# Tuning a nanobody against a Rickettsia UPF0235 protein

The target is RPR_04990, a small UPF0235 family protein from Rickettsia peacockii. The site is a largely helical surface that mixes aromatic and polar side chains, with loops alongside.

Target sequence: MDKFYNYNSSSHQALLSFKVKPNSKQNLISNFVIINNIPYLKLSIKAIPEQGKANEEIINYLAKEWKLSRSNIEIIKGHTHSLKTILIKNINEDYLNWIINSYIK

Starting nanobody: EVQLVESGGGLVQPGRSLTLSCAASGFTSDPLAMGWYRQAPGKQRELVAAIVWGRTFYIDSVRGRFTISRDNAKNSIYLQMNSLRPEDTALYYCARFEGGGFDSYGLRYWGQGTQVTVSS

In silico complex, binder last:
Amino acid sequence: MDKFYNYNSSSHQALLSFKVKPNSKQNLISNFVIINNIPYLKLSIKAIPEQGKANEEIINYLAKEWKLSRSNIEIIKGHTHSLKTILIKNINEDYLNWIINSYIK
Amino acid sequence: EVQLVESGGGLVQPGRSLTLSCAASGFTSDPLAMGWYRQAPGKQRELVAAIVWGRTFYIDSVRGRFTISRDNAKNSIYLQMNSLRPEDTALYYCARFEGGGFDSYGLRYWGQGTQVTVSS
Repeated sequence: MDKFYNYNSSSHQALLSFKVKPNSKQNLISNFVIINNIPYLKLSIKAIPEQGKANEEIINYLAKEWKLSRSNIEIIKGHTHSLKTILIKNINEDYLNWIINSYIK
Repeated sequence: EVQLVESGGGLVQPGRSLTLSCAASGFTSDPLAMGWYRQAPGKQRELVAAIVWGRTFYIDSVRGRFTISRDNAKNSIYLQMNSLRPEDTALYYCARFEGGGFDSYGLRYWGQGTQVTVSS
């Protein structure tokens, strides 16, 4: 469980795995869950899962919560699935590492 | 111009406590994150504890013994170190990630460090 993300130091980009629950009471990042030996960060989203509304709210929430630019956050896999891969551009690896560790305990 | 100043280190016996302070000055925006690293002689620098917005985390070897805190009015963070052990002996550094655009996200600032020595 020590590899919670993939980071490319030459491009300053990260890939993160999320397990998303739409139609929730609140927007919330909670903790990791292990699925097939892959750690997914659990994310509840208020938006309903239709016409990209949940995906848009995910990007808006991560931008606000992690203090990132929305233009640097992209869902690259799982647009219609609960298990999503999200690309974060233009991020310092140590800053990301501090963010991620804050959810482990 | 910008400055992080650590203080509160010293020589103490095992089992005793110290409180480290880190005062920030010259910064014009709120930090993205602040925390403590330490470096023992001949070892790599290691992260000890951090505050990321309002979330805290600690490495396993200090969890339950060390507590990180922040005083926004004094622009400072603290590390309360209890039940100190000889293996906690190190130079302790304050670190800060500056807010703002991408260039600020890439900037990590360090203090000069404060020495903590735990020995009988």

In the starting model, the nanobody's three binding loops (CDRs) and part of its framework gather around the helix carrying target Tyr95, Trp98 and Ser102. Numbering runs sequentially along each chain and follows no antibody scheme.

Each variant is compared with the parent sequence, meaning the best design so far. All structures and outcomes here are computed predictions about the interface, not measurements.

## 1. R55L

Problem: Arg55 in the nanobody's CDR2 lies against target Ser102 and Tyr103. What happens with hydrophobic leucine in its place?

Solution: The result is a large predicted loss. No reliable binding pose emerges, so new contacts cannot be assigned. Leucine may lack the reach or polar tip that this spot needs.

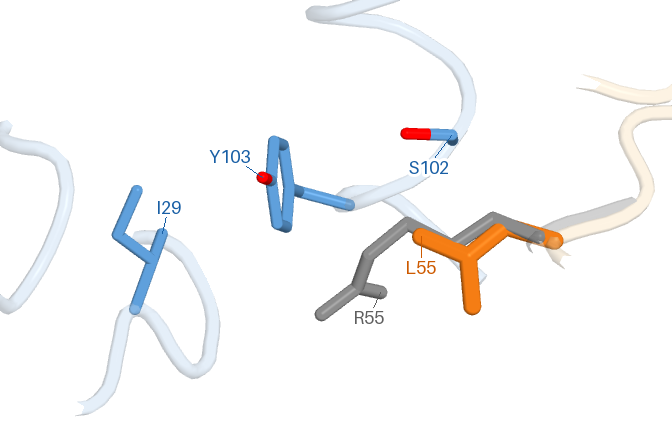
R55L laid onto the parent's pose, with the old side chain gray, the new one orange, and target Ile29, Ser102 and Tyr103 blue. Dashes in these pictures mark polar contacts in a single prediction; the discussion ignores those that don't recur across predictions.

## 2. G35E

Problem: Gly35 in CDR1 only grazes target Trp98. How does glutamate fare there?

Solution: This variant is predicted to bind far worse, and its placement on the target is uncertain. Glycine probably leaves room for the tryptophan ring, where glutamate would add both bulk and a poorly solvated charge.

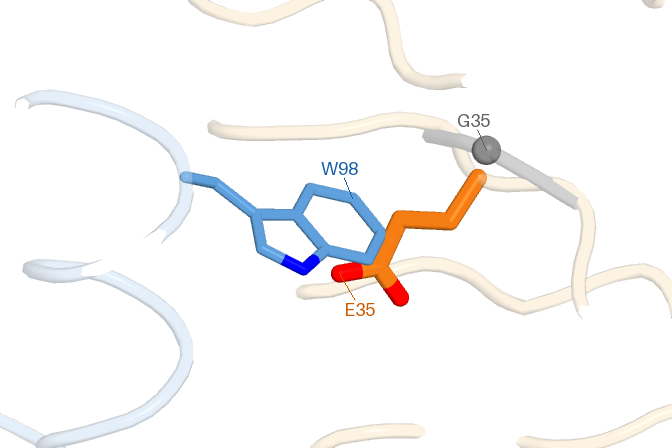
G35E laid onto the parent's pose, beside target Trp98.

## 3. G106P

Problem: Gly106 in CDR3 makes marginal contact with target Asn92. Does rigid proline change anything?

Solution: Predicted binding is about the same, and the parent sequence stays. Proline makes no consistent target contact, so the loop seems to accept it without benefit.

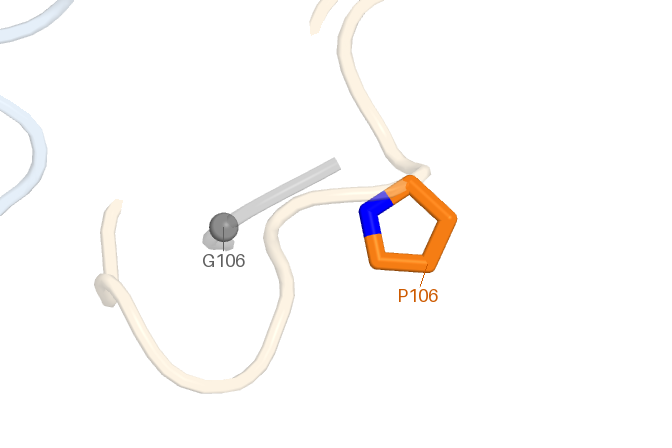
G106P with the old binder laid onto the new pose, and no target residue near enough to draw.

## 4. R55G

Problem: Nanobody Arg55 reaches target Ser102 and Tyr103. What if glycine removes its side chain altogether?

Solution: A large predicted loss follows, with no dependable model of the complex. The missing arginine contacts are the likely cause, perhaps compounded by a looser loop.

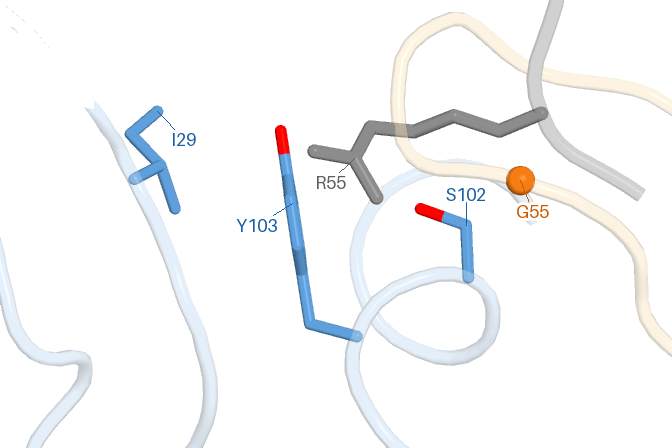
R55G near target Ile29, Ser102 and Tyr103.

## 5. R55M

Problem: Methionine is long and flexible but uncharged. Can it stand in for nanobody Arg55 against target Ser102 and Tyr103?

Solution: It is predicted to bind far worse, and the pose is again unresolved. A flexible chain alone appears insufficient, which points to arginine's charged, hydrogen-bonding guanidinium group.

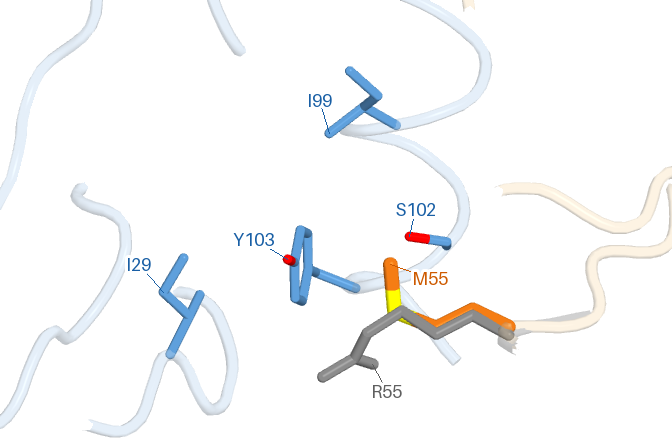
R55M laid onto the parent's pose, with target Ile29, Ile99, Ser102 and Tyr103.

## 6. A33F

Problem: Ala33 in CDR1 rests against target Trp98. What does an aromatic phenylalanine do here?

Solution: The replacement brings a large predicted loss and leaves no trustworthy pose. Since alanine's methyl group already reaches the tryptophan, a whole ring probably crowds it.

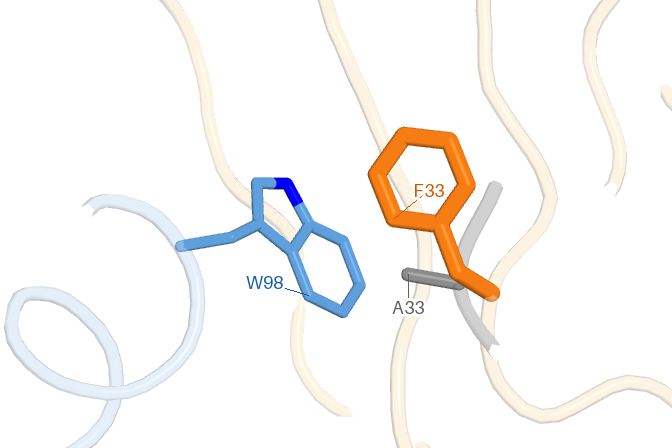
A33F beside target Trp98.

## 7. G106Q

Problem: Nanobody Gly106 scarcely meets target Asn92. What comes of giving it glutamine's polar side chain?

Solution: A large predicted gain results, and G106Q enters the parent sequence. Gln106 lies against target Ile91 and Tyr95. Its backbone hydrogen-bonds to target Asn92, while its side chain bonds to that residue's backbone.

Nearby, the backbone of nanobody Asp103 gains a hydrogen bond to target Asn90, and nanobody Tyr105 meets target Ile91. Loops often leave backbone groups free to pair with an amide, so glutamine plausibly fastens this stretch of CDR3 to the target's loop.

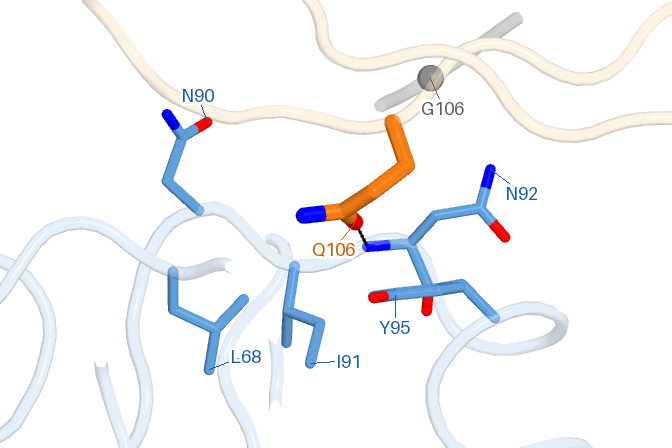
G106Q with target Asn90, Ile91, Asn92 and Tyr95.

## 8. W53I

Problem: Trp53 in CDR2 spans target Glu65, Trp66, Lys67, Tyr95 and Ile99. How does the smaller, branched isoleucine compare?

Solution: It is predicted to bind worse. Ile53 keeps target Trp66, Tyr95 and Ile99, but the pose shifts. Nanobody Val52 gains contact with target Ile99, nanobody Phe102 meets target His12, and nanobody Gly100 forms a backbone-to-backbone hydrogen bond with target Asn92.

Meanwhile, nanobody Tyr105 loses target His12, and both it and nanobody Gln106 lose target Ile91. The cost may come from this rearrangement more than from side-chain size.

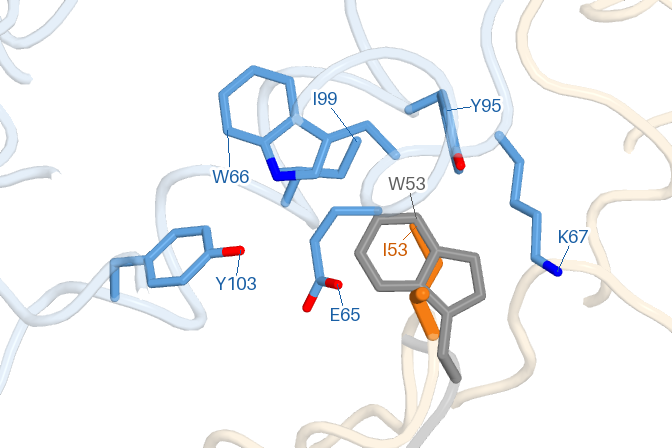
W53I among target Glu65, Trp66, Lys67, Tyr95 and Ile99.

## 9. Q106V

Problem: Nanobody Gln106 touches target Ile91 and Tyr95 and hydrogen-bonds with target Asn92. What is the effect of valine?

Solution: This is a predicted loss. Val106 retains only target Tyr95. Nanobody Asp103 loses its bond to target Asn90, and nanobody Tyr105 leaves target Ile91 and Asn92, although nanobody Phe57 gains target Ser102. A short, nonpolar side chain seems unable to hold the two loops together.

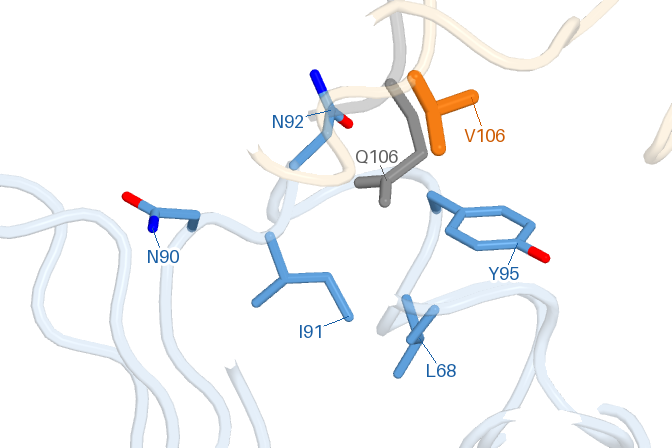
Q106V with target Asn90, Ile91, Asn92 and Tyr95.

## 10. Q106Y

Problem: Tyrosine offers both a ring and a hydroxyl. Can it take over nanobody Gln106's contacts with target Ile91, Asn92 and Tyr95?

Solution: The variant is predicted to bind far worse. Tyr106 touches target Tyr95 and hydrogen-bonds to the backbone of target Lys67, giving up the other partners. Where a hydrogen bond lands apparently matters more than simply having one.

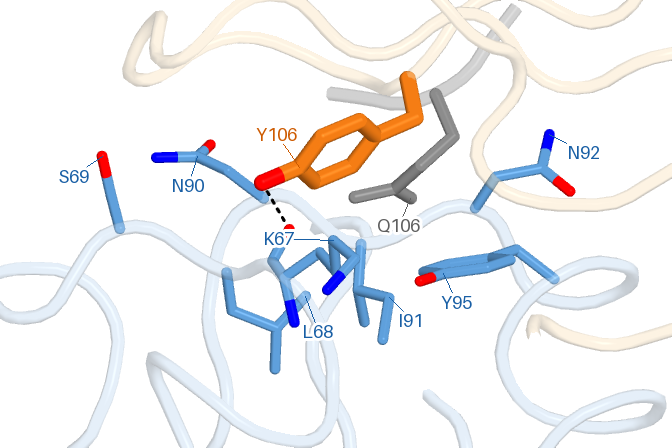
Q106Y with target Lys67, Ile91, Asn92 and Tyr95.

## 11. W53V

Problem: Nanobody Trp53 covers target Glu65, Trp66, Lys67, Tyr95 and Ile99. What happens when it shrinks to valine?

Solution: Valine gives a predicted gain, so W53V joins G106Q in the parent sequence. Val53 touches only target Trp66, while neighbouring nanobody Val52 gains contacts with target Tyr95 and Ile99. A compact residue may let CDR2 settle closer without the shift seen with isoleucine, though the contacts do not show why one carbon matters so much.

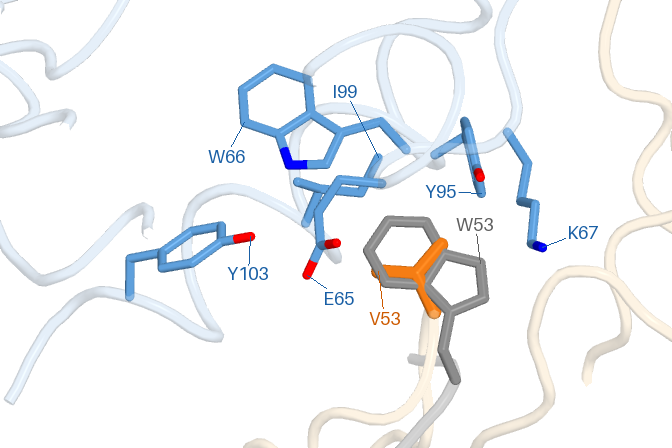
W53V among target Glu65, Trp66, Lys67, Tyr95 and Ile99.

## 12. R55S

Problem: Nanobody Arg55 now hydrogen-bonds to the side chain and backbone of target Ser102, and lies against it and target Tyr103. Can small, polar serine do that job?

Solution: The predicted loss is large. Ser55 hardly reaches target Ser102. Nanobody Val52 also loses target Tyr95, and nanobody Asp103 loses its bond to target Asn90. Polarity without length is probably not enough.

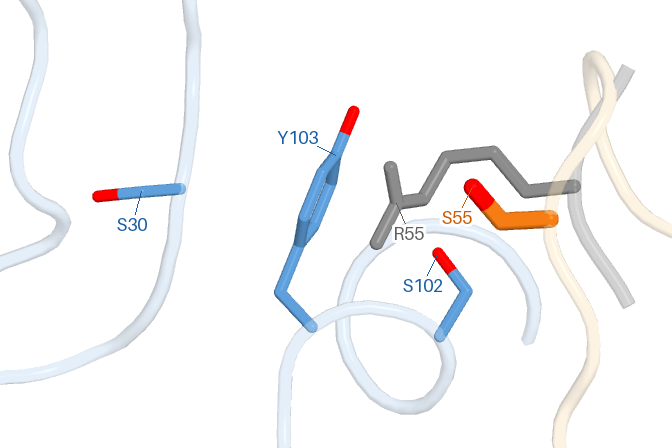
R55S near target Ser30, Ser102 and Tyr103.

## 13. R55Y

Problem: Tyrosine combines reach with a polar tip. How does it serve where nanobody Arg55 meets target Ser102 and Tyr103?

Solution: It is predicted to bind far worse, with no convincing placement on the target. A stiff, neutral ring presumably cannot mimic a flexible chain ending in several hydrogen-bond donors.

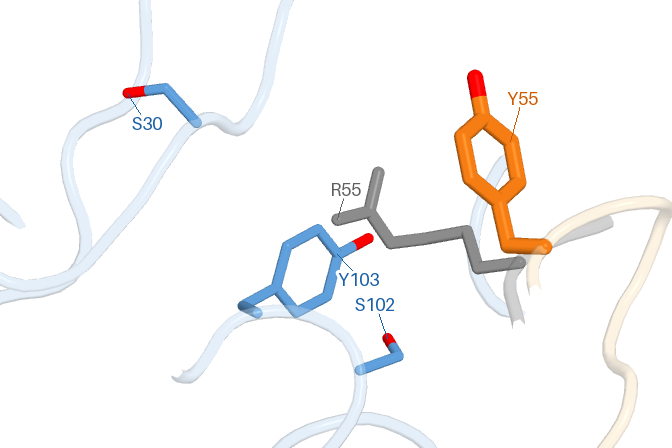
R55Y laid onto the parent's pose, with target Ser30, Ser102 and Tyr103.

## 14. F97Y

Problem: Phe97 in CDR3 nestles among target Asn92, Asp94, Tyr95 and Trp98. What does adding a hydroxyl do?

Solution: It produces a predicted loss. Tyr97 keeps those partners except target Asn92. Nanobody Phe57 gains target Trp98, but nanobody Asp103 loses its bond to target Asn90, and nanobody Arg108 loses its packing against target Asp94. The hydroxyl may nudge CDR3 out of a close fit.

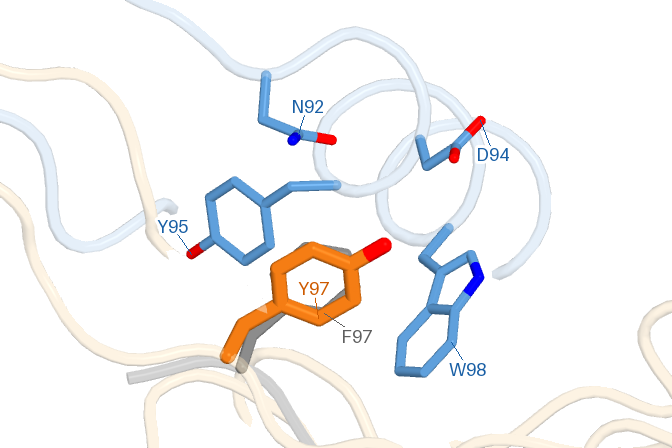
F97Y among target Asn92, Asp94, Tyr95 and Trp98.

## 15. M34E

Problem: Met34 in CDR1 makes only glancing contact with target Trp98. Does negatively charged glutamate make a difference?

Solution: This variant is predicted to bind better, and M34E is carried into the parent sequence. Glu34 still just brushes the tryptophan. Nanobody Val53 gains target Ile99, the backbone of nanobody Asp103 bonds to target Asn72, and nanobody Val52 loses target Tyr95. Direct contacts do not explain the gain, which may reflect subtle loop repositioning.

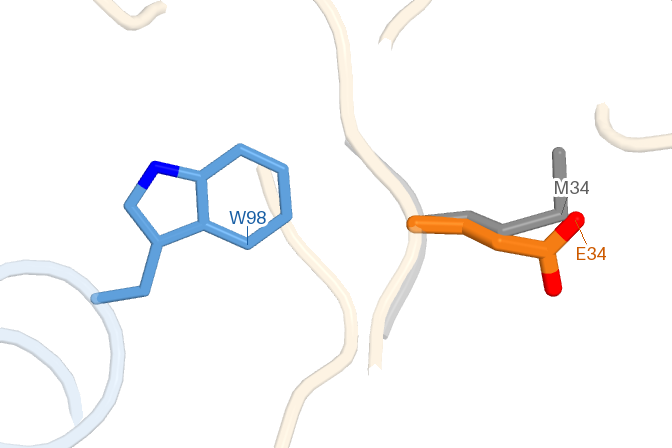
M34E beside target Trp98.

## 16. E34D

Problem: Nanobody Glu34 sits at the fringe of target Trp98. What if aspartate keeps the charge on a shorter chain?

Solution: Predicted binding is essentially unchanged, and Glu34 stays. Asp34 makes the same faint contact, suggesting that the acid's exact length matters little.

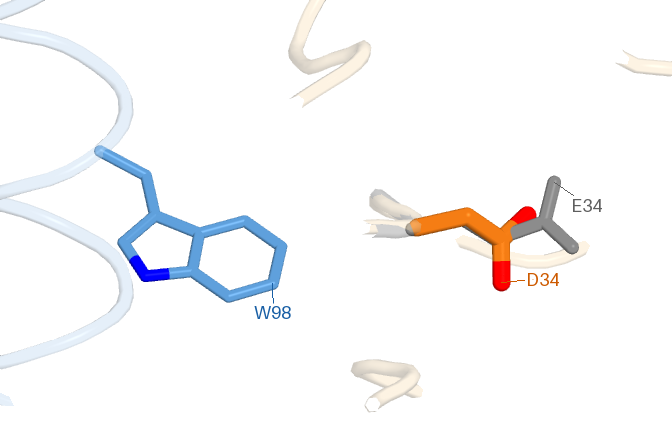
E34D beside target Trp98.

## What this target wants from a binder

The best design overall carries M34E, W53V and G106Q. It is predicted to bind far better than the starting nanobody, and its interface is modelled with confidence.

Final nanobody: EVQLVESGGGLVQPGRSLTLSCAASGFTSDPLAEGWYRQAPGKQRELVAAIVVGRTFYIDSVRGRFTISRDNAKNSIYLQMNSLRPEDTALYYCARFEGGGFDSYQLRYWGQGTQVTVSS

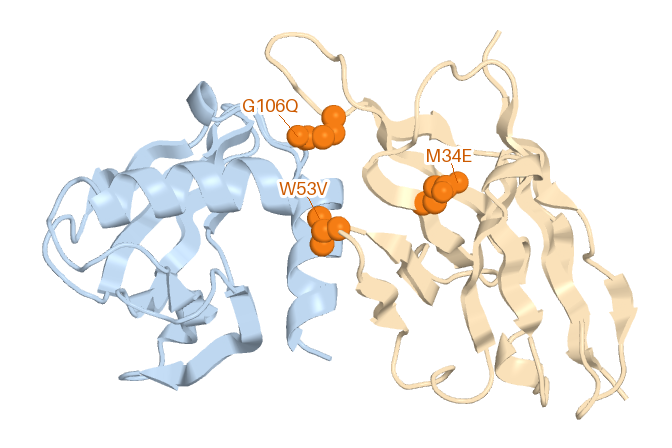
The whole final complex, with the target pale blue, the nanobody pale orange, and the side chains changed by M34E, W53V and G106Q as orange spheres.

The predictions favor a snug, mostly hydrophobic pocket for target Trp98, built from nanobody Ala33, Tyr37, Leu47, Ala50, Val52, Ala95 and Phe97, with Tyr37 adding a hydrogen bond. Polar anchors flank that pocket. Nanobody Arg55 bonds to target Ser102, nanobody Gln106 bonds to target Asn92, and nanobody Arg108 forms a salt bridge with target Asp94, although no variant tests that last position directly. Nanobody Asp103 and Tyr105 extend the contact along the target's loop.

Elsewhere on the nanobody, the models prefer valine to tryptophan or isoleucine at 53, and either acidic residue to methionine at 34. They disfavor a bulky ring at 33, glutamate at 35, an added hydroxyl at 97, valine or tyrosine in place of Gln106, and every tested replacement for Arg55.